# Interface mutations in a nanobody designed against an ASCH domain protein

The starting design is a 125-residue nanobody (VHH) that rests mainly through its CDR3 loop on an ASCH domain-containing protein from Fumia xinanensis. Every structure and effect described here is a prediction, and none draws on binding measurements.

Target: MKTIEMHLLPAPFEQIKSGKKQIEIRLYDEKRRKICVGDTIVFSKLPHKTEQLTTVVTDLSCFPTFRMLLEAFPAEQFGFENVTMEEMLEEIYEIYPCERERQWGVLSIHLKCE

Starting nanobody: DVQLVESGGGLVNPGGSLRLSCAASGRISDKYAYGWFRQAPGKEREFVVAINSNGNTYDAVSLEGRFTISRDNAKNTVYLQINSLRPEDTAVYYCASAEDDDDGHYYNRLYYEYWGQGTLVTVSS

Predicted complex (target, then binder):
């Protein structure tokens, strides 16, 4: 078991803190490939990193695309409400260009707040 | 704290080129990521290009590679080279920075903690 430091934009930070969101989505890059089930992730709220949230990784799943990841779990677990698949993808692609998705693939990180 | 000061803005003809500079000072290190954003009148601030602490660059695809970022850690300065300027490139250009911990949010303006005042680039029509 190890402790990993990561960051969240304000909205997903508050959604995980409140329990509304249980799955965080990331590129499956070199840092994310080191995450294991049972690890602790401490999230700092961007941009100032003055608030933190401690979570435990309960499950991990890899996918080639964000579309496949979003299809695998209920939308509310990502913190999306009353949105279409295309609206979710548009929001995600504002953060991660398709080129990086092709390069790395994507990861679902299932979290429990501590 | 980090302070960012952009310079090099001005009036240019279409098809021209311009190099903007962003001088960083304060509590800085080679572990910072830097980004360039721009805001045209009446529009939202949009991502242009970024460079992370490892030197990897990230581009807005819609800008067709006309914007190149580079950094000089010895001078604590980041540059934006703008080529083939078009009237729609008219905007205030902002430099931004954040401590880089390999987290991948370089495209999003909320990733960046520190911002410069901006420098105006005007491309005549």
């Amino acid at each position: 078991m190890k402790t990993i430091e990561m960051h969240l934009l304000p909205a997903p930070f508050e959604q995980i803190k409140s329990g509304k969101k249980q799955i965080e989505i990331r590129l499956y890059d070199e840092k994310r490939r080191k995450i294991c089930v049972g690890d602790t992730i401490v999230f700092s709220k961007l941009p100032h990193k003055t608030e933190q949230l401690t979570t435990v990784v309960t499950d991990l799943s890899c996918f080639p695309t964000f579309r496949m990841l979003l299809e695998a779990f209920p939308a509310e677990q990502f913190g999306f409400e009353n949105v279409t698949m295309e609206e979710m993808l548009e929001e995600i692609y504002e953060i991660y260009p398709c080129e990086r998705e092709r390069q790395w693939g994507v990861l679902s990180i299932h979290l429990k707040c501590e | 704290d980090v302070q960012l000061v952009e310079s090099g803005g001005g009036l240019v003809n279409p098809g021209g080129s311009l190099r903007l500079s962003c001088a960083a000072s304060g509590r800085i290190s080679d572990k910072y990521a830097y980004g360039w954003f721009r805001q045209a009148p009446g529009k939202e601030r949009e991502f242009v290009v970024a460079i992370n602490s490892n030197g990897n660059t990230y581009d807005a695809v819609s800008l067709e590679g006309r914007f190149t970022i580079s950094r000089d850690n010895a001078k604590n300065t980041v540059y934006l080279q703008i080529n083939s300027l078009r009237p729609e490139d008219t905007a205030v250009y902002y430099c931004a920075s954040a401590e880089d911990d390999d987290d991948g949010h370089y495209y999003n303006r909320l990733y960046y903690e520190y911002w410069g005042q901006g420098t105006l680039v005007t491309v005549s029509s």

Numbering runs sequentially along each chain and follows no antibody scheme. In CDR3, D101 hydrogen-bonds to target H7, while D103 forms salt bridges with target R26, K31 and R32. Further along the loop, N108 and L110 lie against target L9, Y107 against target P97, and Y111 against target L46. CDR2 adds a hydrogen bond from the T57 backbone to target R100.

Each mutant is built on and compared with the parent, the best design up to that point. Mutations always refer to the nanobody.

## 1. N108F

N108F, in CDR3, is predicted to be damaging. The asparagine lies against target L9, but with phenylalanine the complex cannot be placed reliably. The ring may be too bulky here, though an uncertain model cannot confirm that.

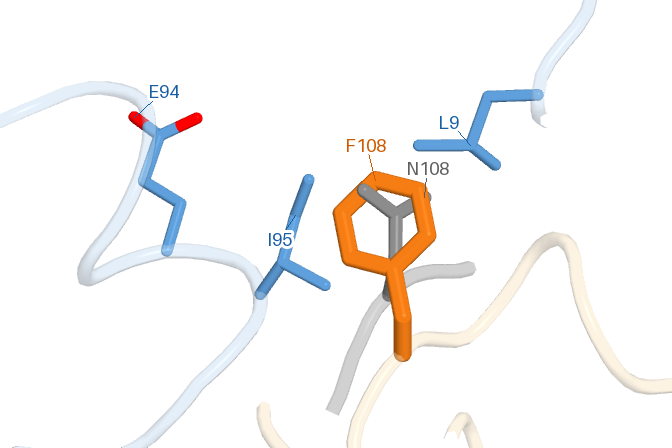
N108F beside target L9, E94 and I95, with the old side chain gray, the new one orange and target residues blue. The close-ups each come from a single predicted structure, whose polar contacts are dashed; some don't hold up in repeat predictions, and the text doesn't count them.

## 2. L110Y

L110Y is predicted to be tolerated. The leucine's contact with target L9 gives way to glancing approaches to target L9, L46 and P47. The larger ring seems to find no snug fit, and the parent is kept.

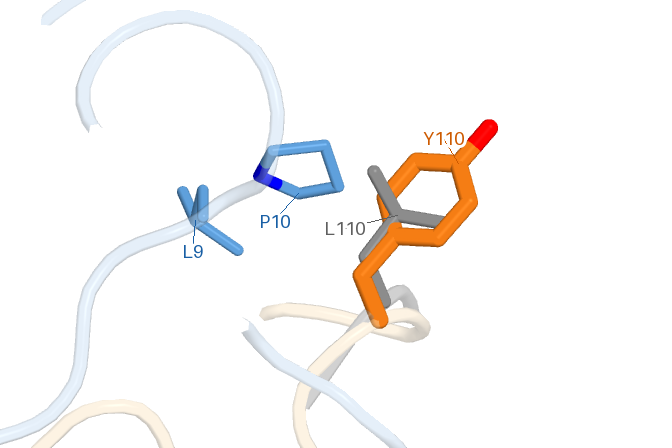
L110Y with target L9 and P10.

## 3. G104L

Computed binding is essentially unchanged by G104L. This CDR3 glycine only grazes target Y96, whereas leucine reaches target L27. The added hydrophobic contact is evidently not enough, and the mutation is not retained.

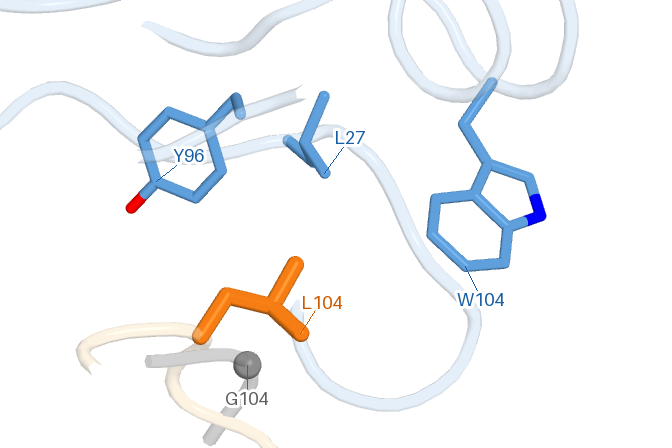
G104L with the target's L27, Y96 and W104.

## 4. Y112N

The Y112N mutant is predicted to bind more weakly. The tyrosine makes only marginal contact with target P47, yet its replacement leaves no dependable binding geometry. The contacts do not explain this; the ring may help to support the CDR3 loop.

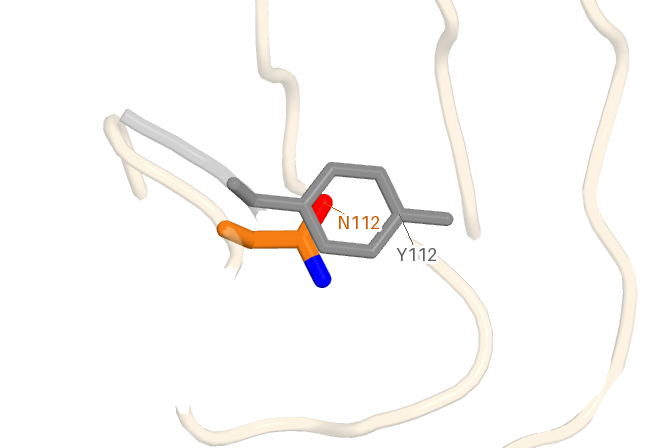
Y112N, with no target residue near enough to be drawn.

## 5. D101N

D101N leaves computed binding about level and is not kept. Asparagine preserves both the hydrogen bond to target H7 and the backbone bond to target K31, although nearby D103 loses its salt bridge to K31. In this parent, shape appears to matter more than charge at 101.

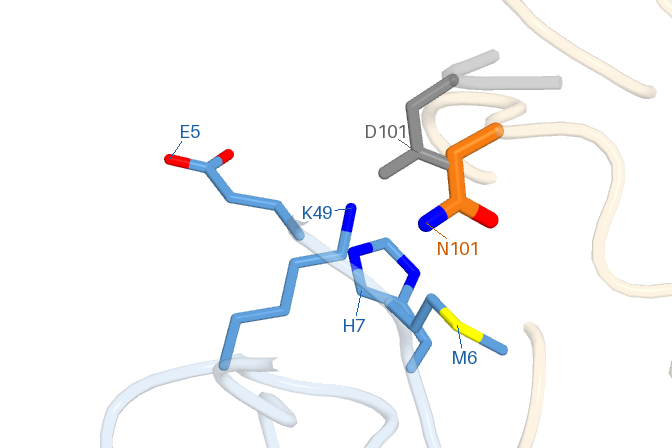
D101N with target E5, M6, H7 and K49.

## 6. L110N

L110N is predicted to be tolerated, without any clear gain. Asparagine settles against target P10 where leucine met target L9, suggesting that the position does not require a hydrophobic side chain. Leucine stays.

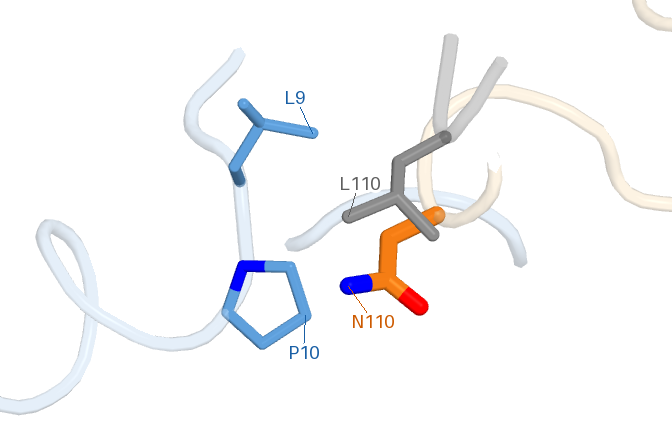
L110N with target L9 and P10.

## 7. G104Y

With G104Y, computed binding goes up sharply. Where glycine hardly reached target Y96, tyrosine spreads across target L27, I95 and Y96. A broad ring plausibly covers this hydrophobic patch as leucine could not. Binder H105 also gains contact with target H7, while D103 loses a hydrogen bond to that histidine and Y107 leaves target P97. This mutant becomes the parent.

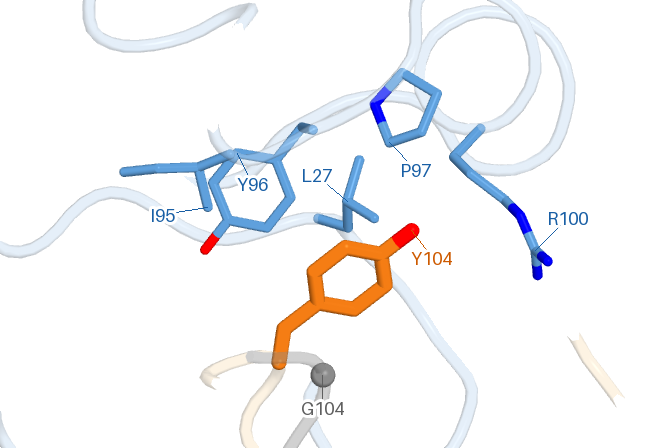
G104Y with target L27, I95, Y96, P97 and R100.

## 8. N56E

N56E, in CDR2, is predicted to be advantageous. The asparagine has no consistent partner, whereas the longer, negatively charged glutamate lies along target R100 and forms a salt bridge with it. Binder Y58 now meets target P97, and Y104 hydrogen-bonds to target D29 while releasing target I95. Binder D102 loses contact with target K31. The charge pair probably secures CDR2, and the mutation is carried forward.

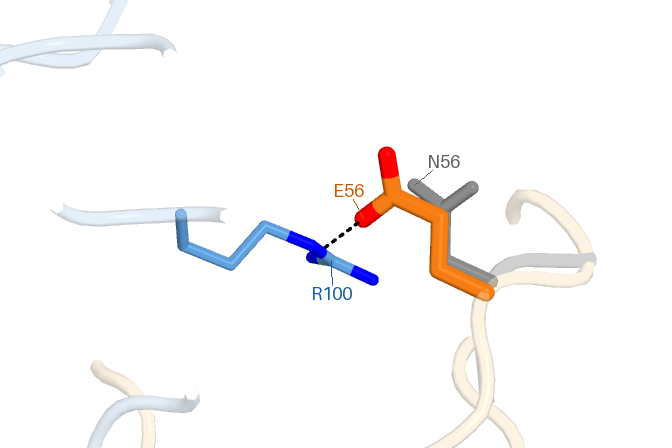
N56E with target R100.

## 9. N108F

On the parent carrying E56 and Y104, N108F is predicted to be severely damaging. Phenylalanine keeps the contact with target L9 and adds target I95. However, E56 no longer lies along target R100, Y58 leaves target P97, and Y104 loses its bond to target D29. The ring seems to find room at the expense of the wider interface.

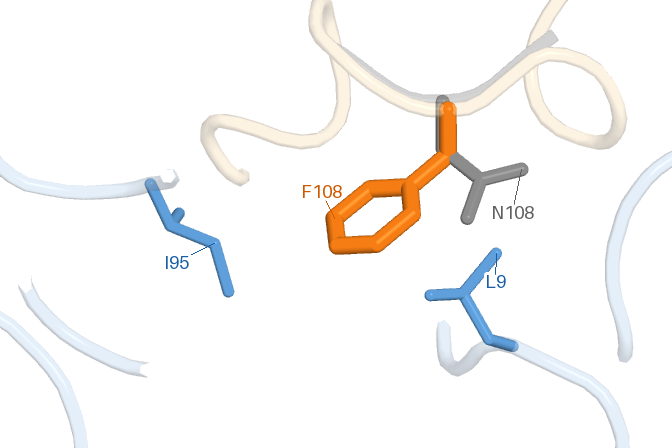
N108F with target L9 and I95.

## 10. D103S

Computed binding goes down steeply with D103S. The aspartate touches target M6, hydrogen-bonds to the target H7 backbone, and pairs with target R26, K31 and R32. Serine holds no lasting contact, and the nanobody shifts position. Being short and uncharged, it presumably offers nothing to replace those salt bridges.

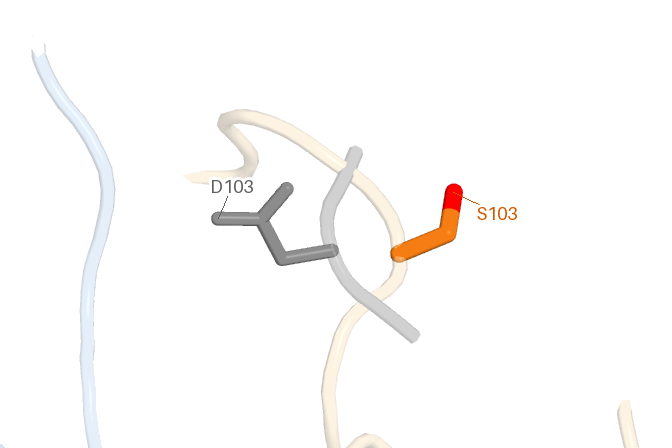
D103S, with the old binder overlaid on the new pose and no target residue close enough to show.

## 11. Y104F

The Y104F mutant is predicted to bind much more weakly. Phenylalanine still contacts target L27 and Y96 but, lacking the hydroxyl, cannot hydrogen-bond to target D29. CDR2 also loosens at target P97 and R100. The hydroxyl may help orient the nanobody, although tyrosine was already favored in mutant 7, before that bond appeared.

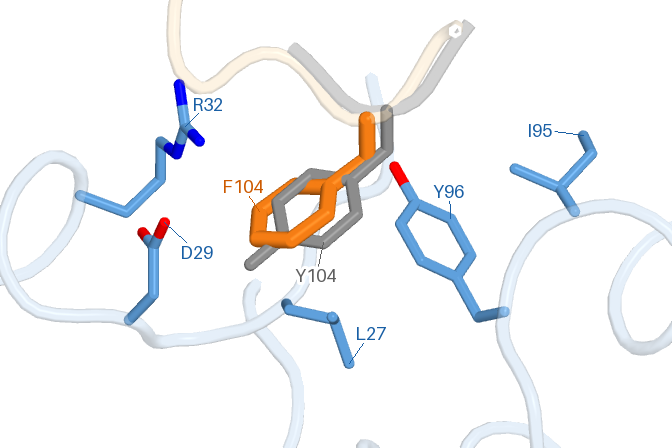
Y104F with target L27, D29, R32, I95 and Y96.

## 12. D101H

D101H is predicted to be damaging. Histidine retains the bonds to target H7 and K31 and reaches target K49, which also pairs with binder E99. Yet binder H105 leaves target H7, L110 leaves target L9, and E56 lies less closely on target R100. The larger side chain may unsettle the loop.

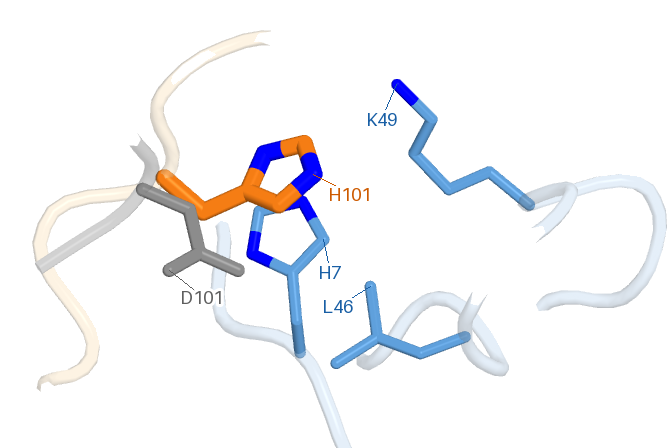
D101H with target H7, L46 and K49.

## 13. L110K

L110K is predicted to weaken binding greatly. Leucine rests on target L9 and P10 in this parent, while lysine merely brushes target L9 and P47. The CDR2 contacts loosen, and Y104 loses its bond to target D29. Since asparagine and tyrosine were tolerated, albeit in an earlier parent, the positive charge may be the problem.

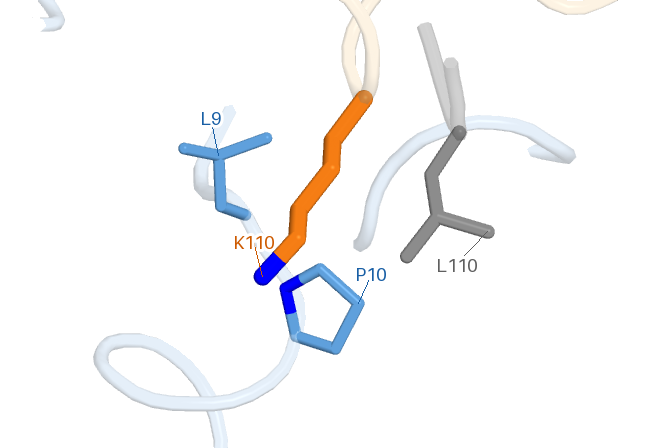
L110K with target L9 and P10.

## 14. E56A

Computed binding goes down with E56A. Alanine scarcely reaches target R100 and cannot form the salt bridge. The contacts of Y58 with target P97 and Y104 with target D29, which arrived with the glutamate, disappear with it. This supports an anchoring role for E56.

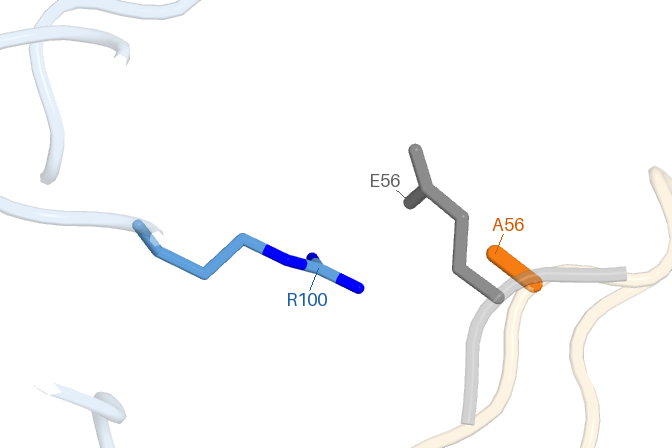
E56A with target R100.

## 15. D101R

D101R is predicted to be highly damaging. Arginine still touches target H7 but loses the hydrogen bonds to it and to target K31, and brings a positive charge close to target K49. Binder D103 also loses its salt bridge to K31. Repulsion probably compounds the cost of a larger side chain.

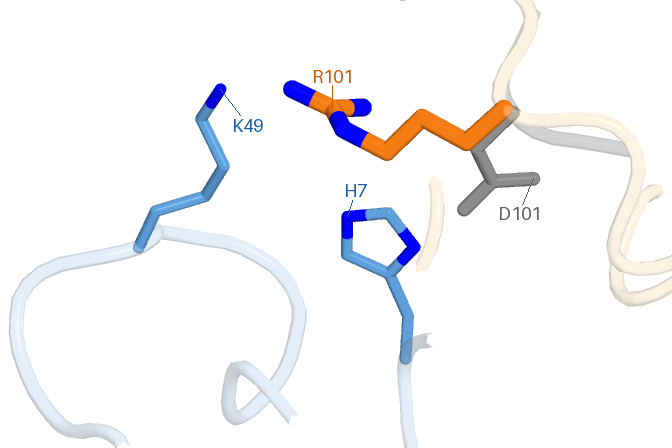
D101R with target H7 and K49.

## 16. D103Y

The D103Y mutant is predicted to bind more tightly. The aspartate's salt bridges are gone, but in a shifted pose tyrosine nestles against target H7, L8, R26 and L46 and hydrogen-bonds to the target L9 backbone. Unlike serine, it appears to replace charge pairing with extensive packing.

Binder E99 now pairs with target K49, and the D101 backbone bond moves from target K31 to R32. The gain comes even though Y104 loses its bond to target D29 and binder D102 approaches that like-charged residue. This mutant is the new parent.

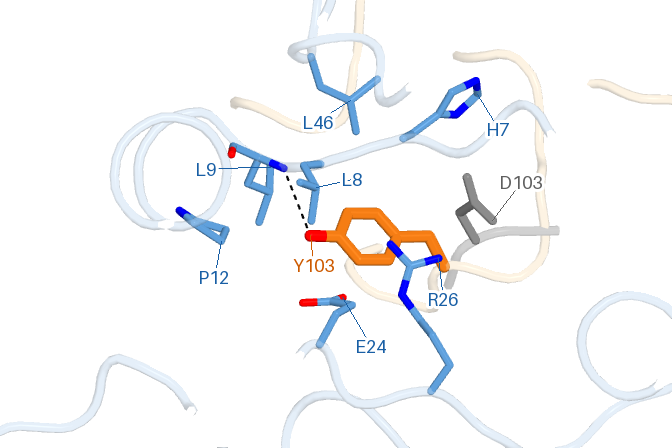
D103Y with target H7, L8, L9, P12, E24, R26 and L46.

## 17. D101Q

D101Q lowers computed binding. In this parent, D101 forms a salt bridge with target K31 and a backbone bond to target R32. Glutamine exchanges both for a hydrogen bond and packing with target H7. Its extra length and missing charge may each contribute.

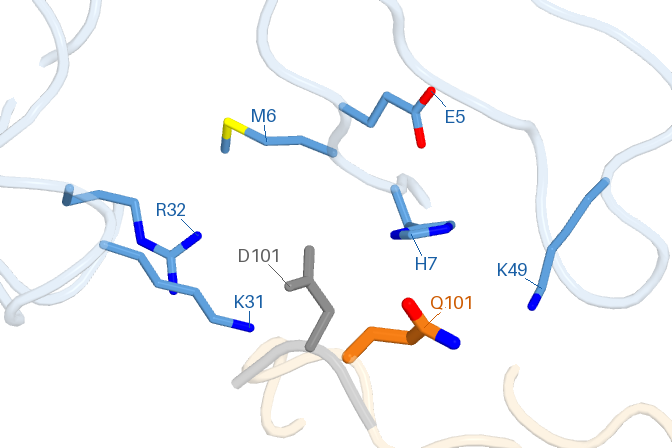
D101Q with target E5, M6, H7, K31, R32 and K49.

## 18. Y111D

Y111D, late in CDR3, is predicted to be very damaging. The tyrosine lies against target L46, and with aspartate no reliable complex emerges. A small charged group is probably a poor partner for this leucine, though the uncertain pose leaves the mechanism open.

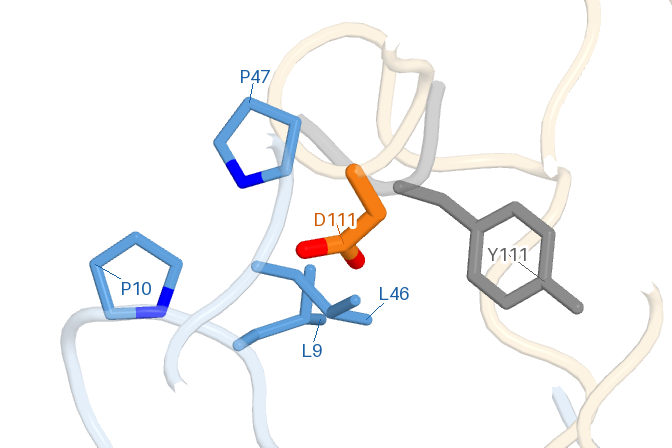
Y111D overlaid on the earlier design's pose, with target L9, P10, L46 and P47.

## 19. Y104I

Computed binding falls markedly with Y104I. Tyrosine here spans target L27, I95, Y96, P97 and R100, of which isoleucine keeps only Y96. Binder Y58 moves from target P97 to R100, and D101 loses its backbone bond to target R32. The branched side chain seems too compact for the patch.

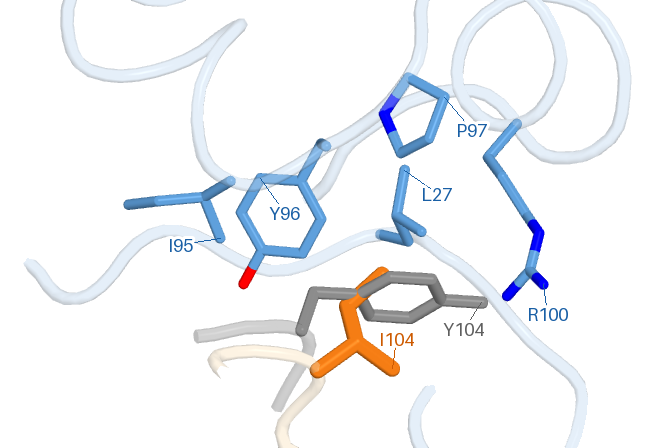
Y104I with target L27, I95, Y96, P97 and R100.

## The final design

The best design is mutant 16, combining N56E, D103Y and G104Y. Its interface is modelled with confidence, and it is predicted to bind far more tightly than the starting nanobody.

Final nanobody: DVQLVESGGGLVNPGGSLRLSCAASGRISDKYAYGWFRQAPGKEREFVVAINSNGETYDAVSLEGRFTISRDNAKNTVYLQINSLRPEDTAVYYCASAEDDDYYHYYNRLYYEYWGQGTLVTVSS

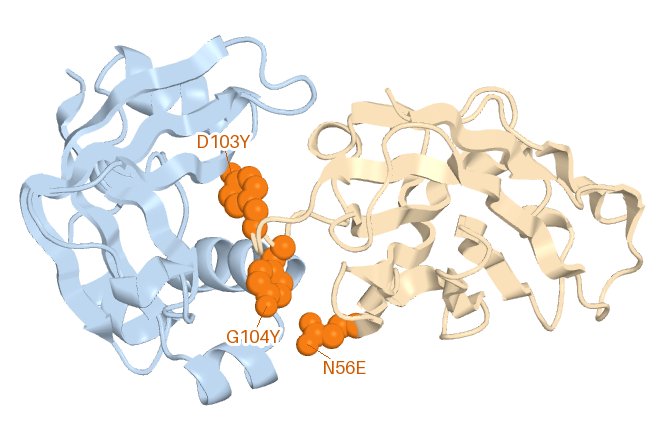
The final complex, with the target pale blue, the nanobody pale orange and side chains differing from the start as orange spheres.

## What the target favors

The predictions favor adjacent tyrosines in CDR3: Y103 against target H7, L8, R26 and L46, and Y104 across target L27 and I95 to P97. Aspartate is a workable second choice at 103, whereas serine is not. At 104, neither phenylalanine nor the aliphatic residues tried can match tyrosine.

Around this core, the models favor acidic partners for the target's basic residues, with E56 facing target R100 and D101 facing target K31. They also favor keeping Y111 against target L46, the modestly sized N108 beside target L9, and Y112 despite its slight contact. Changes to avoid are larger side chains at 101, phenylalanine at 108, and positive charge at 101 or 110. A new local contact is a poor guide when it comes with losses elsewhere in the interface.